Side-chain changes in a minibinder against EutN

The target is the bacterial ethanolamine utilization protein EutN.

Target sequence: MVIGRLIGSIWATNKYEELDGMKLMRVEVLTGIDAGKQIVCIDTISAGMGERVLVTTGSSAYQFVRERFQKNAPVDAVIVGIIDEDVSL

Starting binder sequence: SRENAIAALFDLIRLMIKASESYKRELEDIAGKSKNSKEVAENLRKLLTKFFIKIIRMAEDEAARIFARLLFNEISYKDIANTLKKALAQ

This is the structural model for those sequences.
Amino acid sequence: MVIGRLIGSIWATNKYEELDGMKLMRVEVLTGIDAGKQIVCIDTISAGMGERVLVTTGSSAYQFVRERFQKNAPVDAVIVGIIDEDVSL
Amino acid sequence: SRENAIAALFDLIRLMIKASESYKRELEDIAGKSKNSKEVAENLRKLLTKFFIKIIRMAEDEAARIFARLLFNEISYKDIANTLKKALAQ
């Protein structure tokens, strides 16, 4: 689980049928020991560029997709929420 | 990793504190009135779920419940209680 910033999209690499209609996004990690690293996330909520996002990672990402979408997809990072810009950190 | 989840929880609690004095008082009550770390975790998860539904409008109510549960499953009850205590002390 990390808080990150959406910094780009990855168009050509999402070929998983289980994730049809979901985009691959590049996220810069803002919190924890991985702060400053970039990760590839599945976007389930159509987050906008530059938005702060909540990301579930690892086995929790797989489990989120199973419970929310009833799909067994090979995912290790999922955007699950957007932190409103008017909420200061 | 677990360290990332702890850092994210800390930042989410800080967001709640900055969002309103009402959230701050509820967080203080959880820290001071809960019997043990398990009760802290249960009460905080419920409050965080309400916060997500209100503030993070892009997430559906079901997604907010799943996300909060999965976040709290990544972190031990003791680490959740310690994280709340640290976030309030700031």

All structures here are predictions, and computation, not measurement, decides whether a mutation strengthens, weakens or maintains binding.

The first variant, E74F in helix 4 of the binder, scores about level with the starting design. The glutamate hydrogen-bonds to target S60, whereas the phenylalanine ring cannot and only grazes target S59 and S60. Elsewhere, binder I56 trades side-chain contact with target I82 for a backbone hydrogen bond, and binder F52 and F67 lose touch with target L54 and M1, respectively. Gains and losses may offset each other, and the start remains the running best.

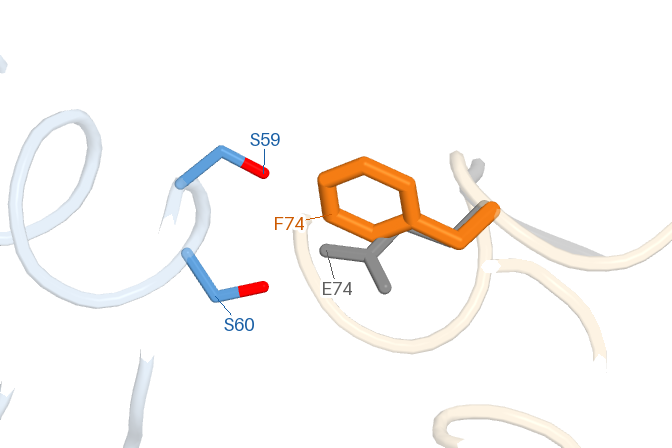
E74F beside target S59 and S60, with the old binder laid onto the new pose, the old side chain in gray, the new one in orange and target residues in blue. Each close-up shows one of several predicted models, with close polar atoms joined by dashes; a bond that most other predictions lack is treated as absent in the text.

R69K, also in helix 4, leaves the score essentially unchanged. Arginine forms a salt bridge with target E67, and lysine forms it too. Both are long and positively charged, so either seems able to serve this acidic partner. The running best keeps R69.

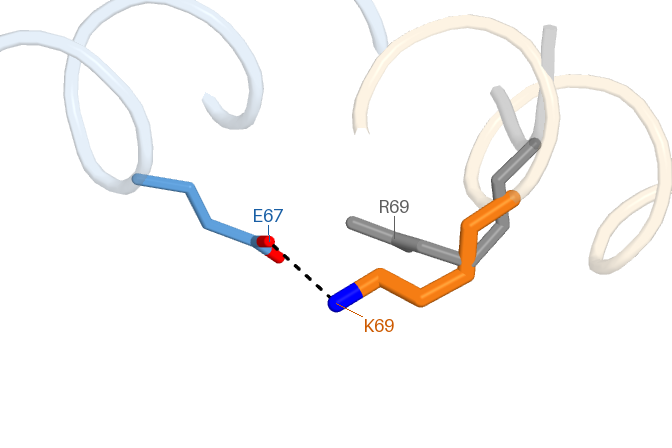
R69K with target E67.

A59F, in the binder loop leading into helix 4, scores on a par with the running best. Alanine makes only glancing contact with target V80, and phenylalanine finds no consistent partner on the target. A larger hydrophobic group generally helps only if it can be buried, which this ring apparently is not. The mutation is set aside.

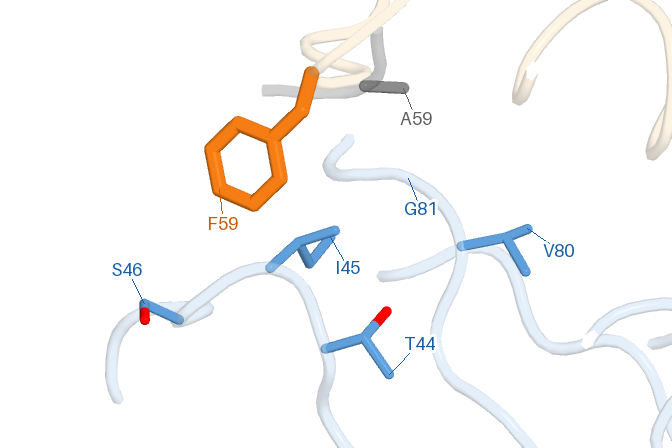
A59F with target T44, I45, S46, V80 and G81.

I66A, in helix 4, scores below the running best. Isoleucine rests against F64, E67 and R68 of a target helix, where an aromatic ring and the carbon stems of charged residues can offer a nonpolar surface. With alanine, the binder cannot be placed reliably on the target. A methyl group is probably too small to cover this patch, and I66 stays.

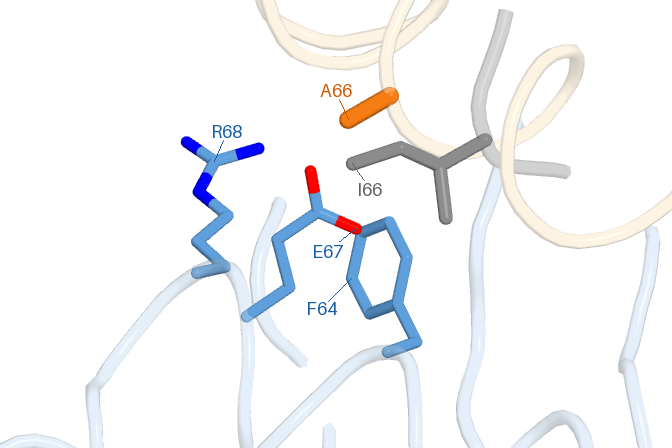
I66A with target F64, E67 and R68.

L15A, in helix 1, scores far above the running best. Leucine lies against target I83, V87 and L89, near the end of the target chain, while alanine merely brushes V87, S88 and L89. Binder L12 also loses contact with target L54, and binder I56 with target G81 and I82. These losses do not explain the gain, although one possibility is that leucine crowds the target's tail. L15A is carried forward in the new running best.

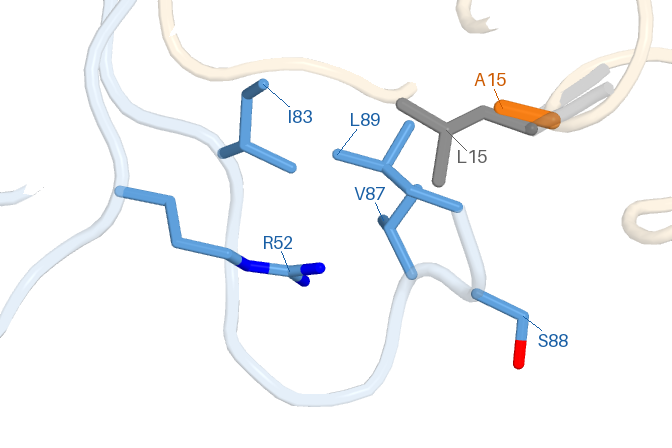
L15A with target R52, I83, V87, S88 and L89.

On this background, L70M in helix 4 scores below the running best. Leucine sits against target S60, Q63 and F64. Methionine keeps those neighbors and reaches target E67, while binder A8 picks up target I3. A longer reach is thus no guarantee of a better fit. The branched leucine may match this helical surface more closely, or give up less freedom on binding than flexible methionine, and it is retained.

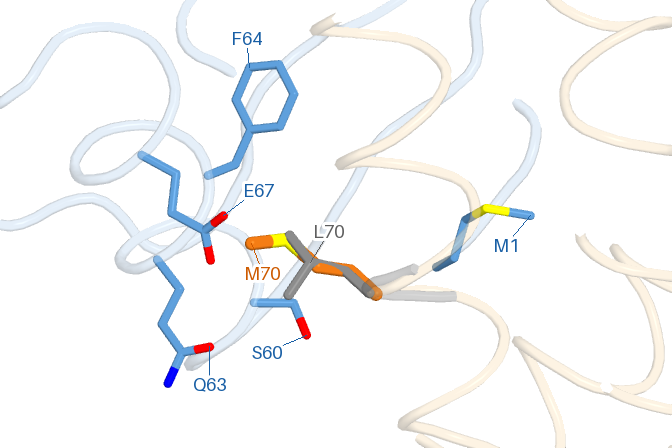
L70M with target M1, S60, Q63, F64 and E67.

E74I returns to position 74 in helix 4 and scores below the running best. In the L15A design, the glutamate leans on target M1 and hydrogen-bonds to both the M1 backbone and target S60. Isoleucine preserves the nonpolar contact but can make neither bond, and a new contact between binder A7 and target T31 does not compensate. The bond to M1 is absent from the starting design, which may be why replacing E74 with phenylalanine was tolerated there.

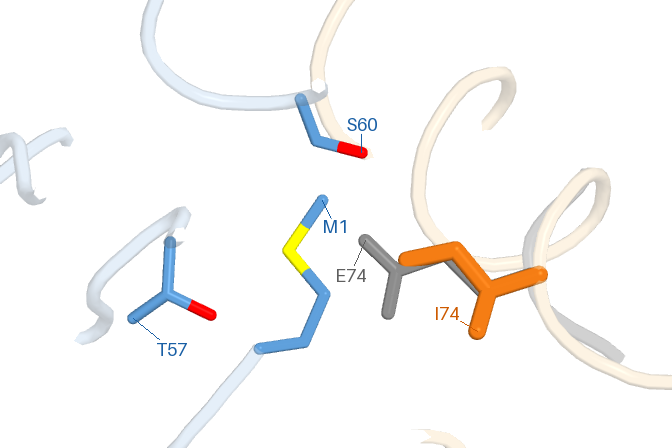
E74I with target M1, T57 and S60.

With R57H, in the loop between helices 3 and 4, the design scores about the same as the running best. Arginine forms a salt bridge with target E51 and lies along target I82, to which it is also joined by a backbone hydrogen bond. Histidine gives these up for a hydrogen bond to target D84. The contacts do not show why so much can be traded at no clear cost; perhaps the loop has several comparable arrangements. R57 is kept.

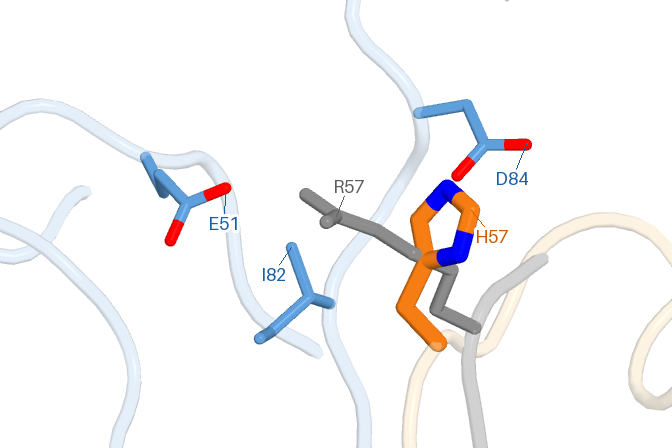
R57H with target E51, I82 and D84.

I66A, now made in the L15A design, scores far below the running best. Once again the mutation removes the helix 4 side chain that covers target F64, E67 and R68, and once again the prediction settles on no trustworthy arrangement of the complex. A loss on both backgrounds suggests that this isoleucine is an anchor of the interface.

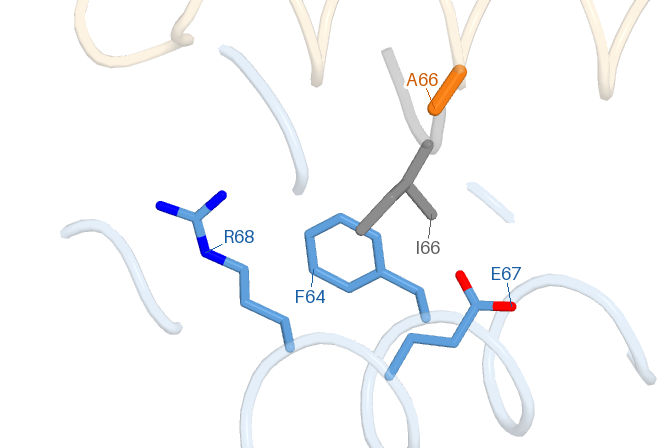
I66A with target F64, E67 and R68.

L70G, one turn further along helix 4, also scores far below the running best. Glycine has no side chain to lay against target S60, Q63 and F64, and it only skims target M1 and S60. Binder I66 loses target R68 as well, though binder A7 gains target T31 and binder M58 gains target G81. The likely cost is the vacated nonpolar surface, perhaps compounded by glycine's tendency to loosen a helix.

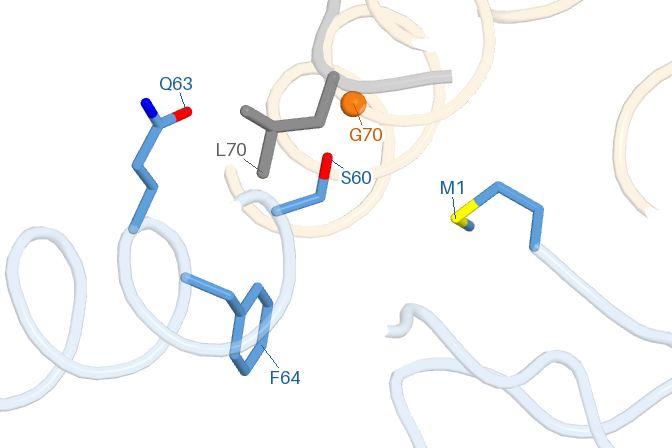
L70G with target M1, S60, Q63 and F64.

E60S, in the loop before helix 4, scores above the running best. The glutamate lies against target R68 and forms a salt bridge with it, while the short serine hardly reaches that residue. Meanwhile binder R57 gains a salt bridge to target D84. Exposed ion pairs often contribute little because water competes for both charges, and releasing this one may let the loop settle more favorably. E60S is adopted, making L15A/E60S the running best.

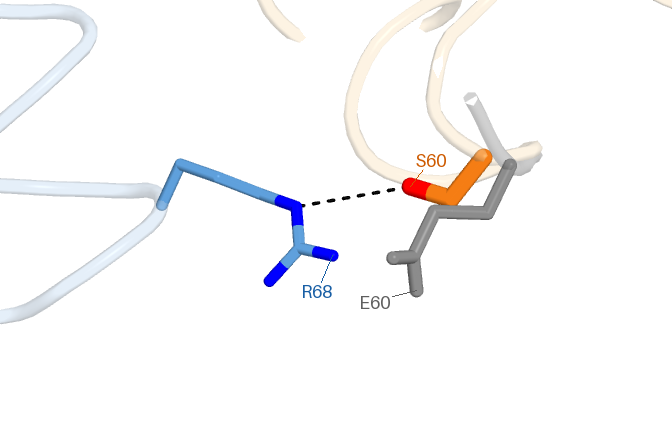
E60S with target R68.

Reversing a charge in helix 4 with R69E gives a variant that scores below the running best. The salt bridge to target E67 gives way to two negative groups close together, and an added contact between binder R57 and target D84 does not make up the difference. Since lysine was tolerated here, the position appears to need positive charge more than arginine in particular.

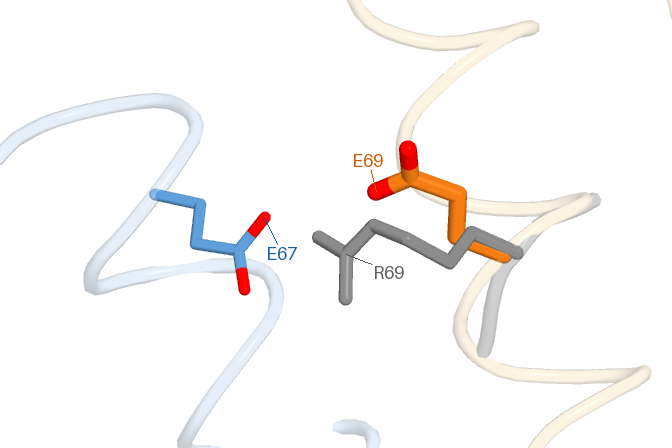
R69E with target E67.

S1F, at the binder's N-terminus, scores below the running best. Serine is only marginally in contact with target I33, while phenylalanine settles against it. Pairing two hydrophobic side chains looks favorable, so the contacts leave this result unexplained. Serine stays.

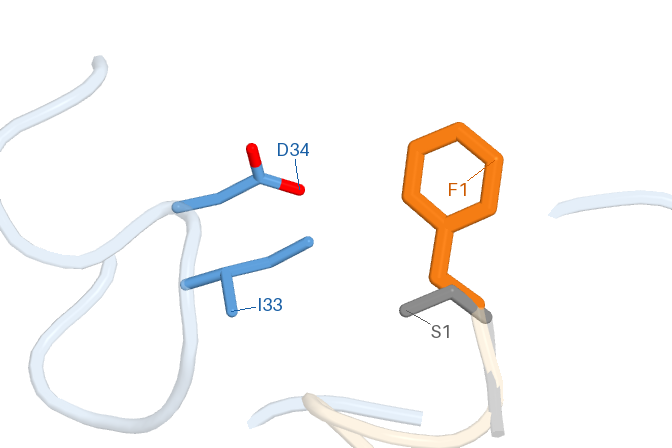
S1F with target I33 and D34.

The helix 4 variant E74R scores far below the running best. Glutamate hydrogen-bonds to target S60 and the backbone of target M1, whereas arginine makes only faint contact with target S59 and S60. A carboxylate accepts hydrogen bonds, and arginine's side chain donates them and carries the opposite charge. As with isoleucine, losing E74 seems costly once it engages M1, and the charge reversal may add to that cost.

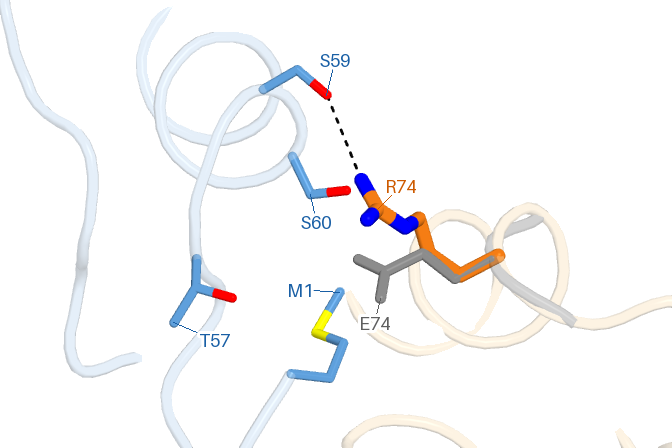
E74R with target M1, T57, S59 and S60.

L70E, in the same helix, scores far below the running best. Leucine's seat on target S60, Q63 and F64 is reduced to light contact with target M1 and S60. Binder I66 also comes away from target F64, E67 and R68, although binder A7 gains target T31. Burying a charge beside an aromatic ring is probably unfavorable enough to disturb the neighboring anchor. Leucine thus scores above methionine, glycine and glutamate here.

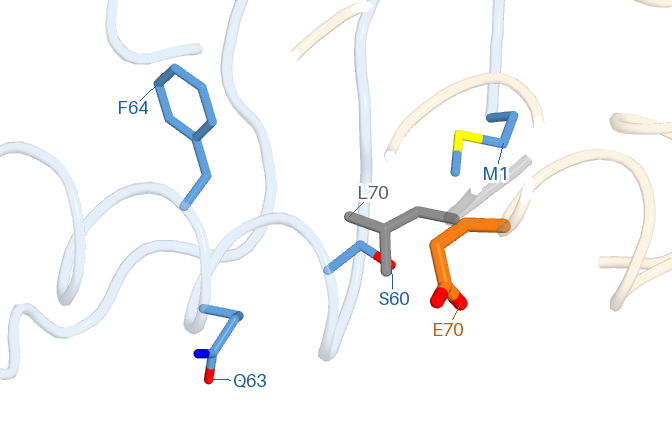
L70E with target M1, S60, Q63 and F64.

At the next position in helix 4, L71G scores far below the running best. Leucine makes hydrophobic contact with target M1, and with glycine the binder's placement becomes uncertain. The cause could be the lost contact, a less stable helix, or both, and a glycine mutation alone cannot separate them.

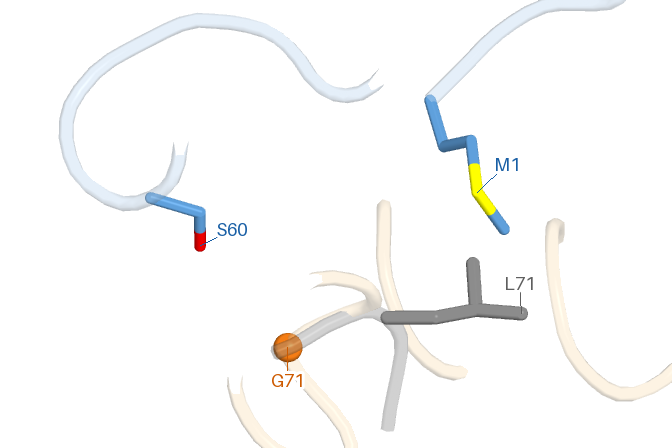
L71G with target M1 and S60.

D11T, in helix 1, scores above the running best. Aspartate sits at the fringe of target I3, T31 and L89, while threonine fits closely against the same residues. This patch is largely nonpolar, so it plausibly prefers a neutral side chain with a methyl group to a carboxylate that holds on to water. D11T is carried forward.

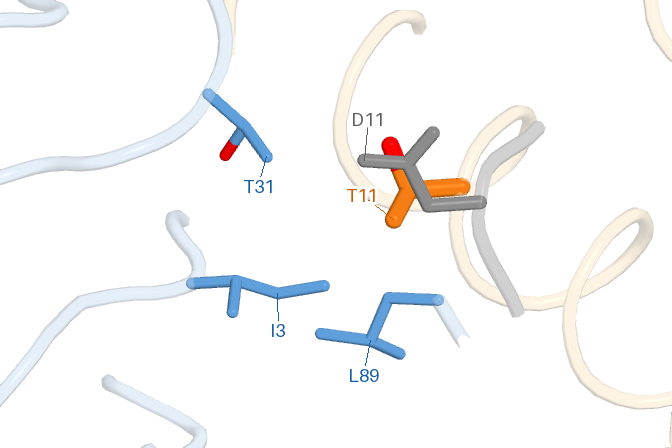
D11T with target I3, T31 and L89.

The best design overall is D11T/L15A/E60S, which scores far above the start and has a confidently predicted interface.

Final binder sequence: SRENAIAALFTLIRAMIKASESYKRELEDIAGKSKNSKEVAENLRKLLTKFFIKIIRMASDEAARIFARLLFNEISYKDIANTLKKALAQ

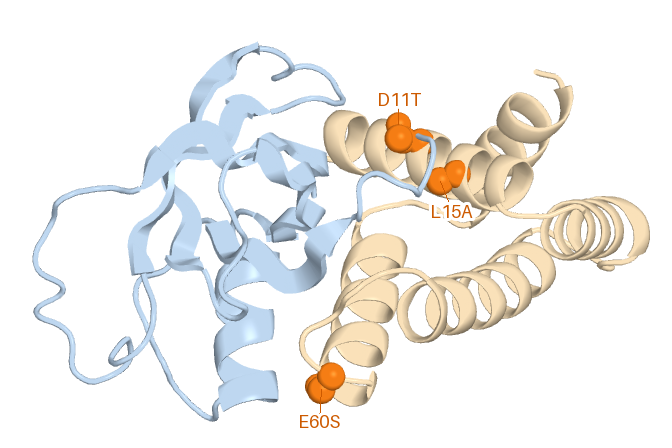
The whole final complex, with the target in pale blue, the binder in pale orange and the side chains that differ from the start as orange spheres.

Against EutN, the predictions favor a binder whose helix 4 presents a well-fitted hydrophobic face. Binder I66 and L70 cover the target helix around F64, and binder L71 meets target M1. These positions do best with bulky, branched nonpolar side chains. Alanine at 66, glycine at 70 or 71, and glutamate or even methionine at 70 are to be avoided. Binder F67 extends this face to target M1, L54, T56 and V80 in the model, though no variant tests it.

Around that face, the predictions favor a positive residue at binder position 69, opposite target E67, and glutamate at 74, near target M1 and S60. Reversing either charge lowers predicted binding. In the preceding binder loop, serine is preferred to glutamate at 60, and R57 pairs with target E51 and D84, although histidine is tolerated there.

In binder helix 1, the predictions favor modest side chains: a neutral threonine at 11 for the patch of target I3, T31 and L89, and alanine over leucine at 15 beside the target's tail. Phenylalanine at binder position 1, 59 or 74 brings no predicted benefit, so hydrophobic bulk is best kept where the target has a surface that fits it.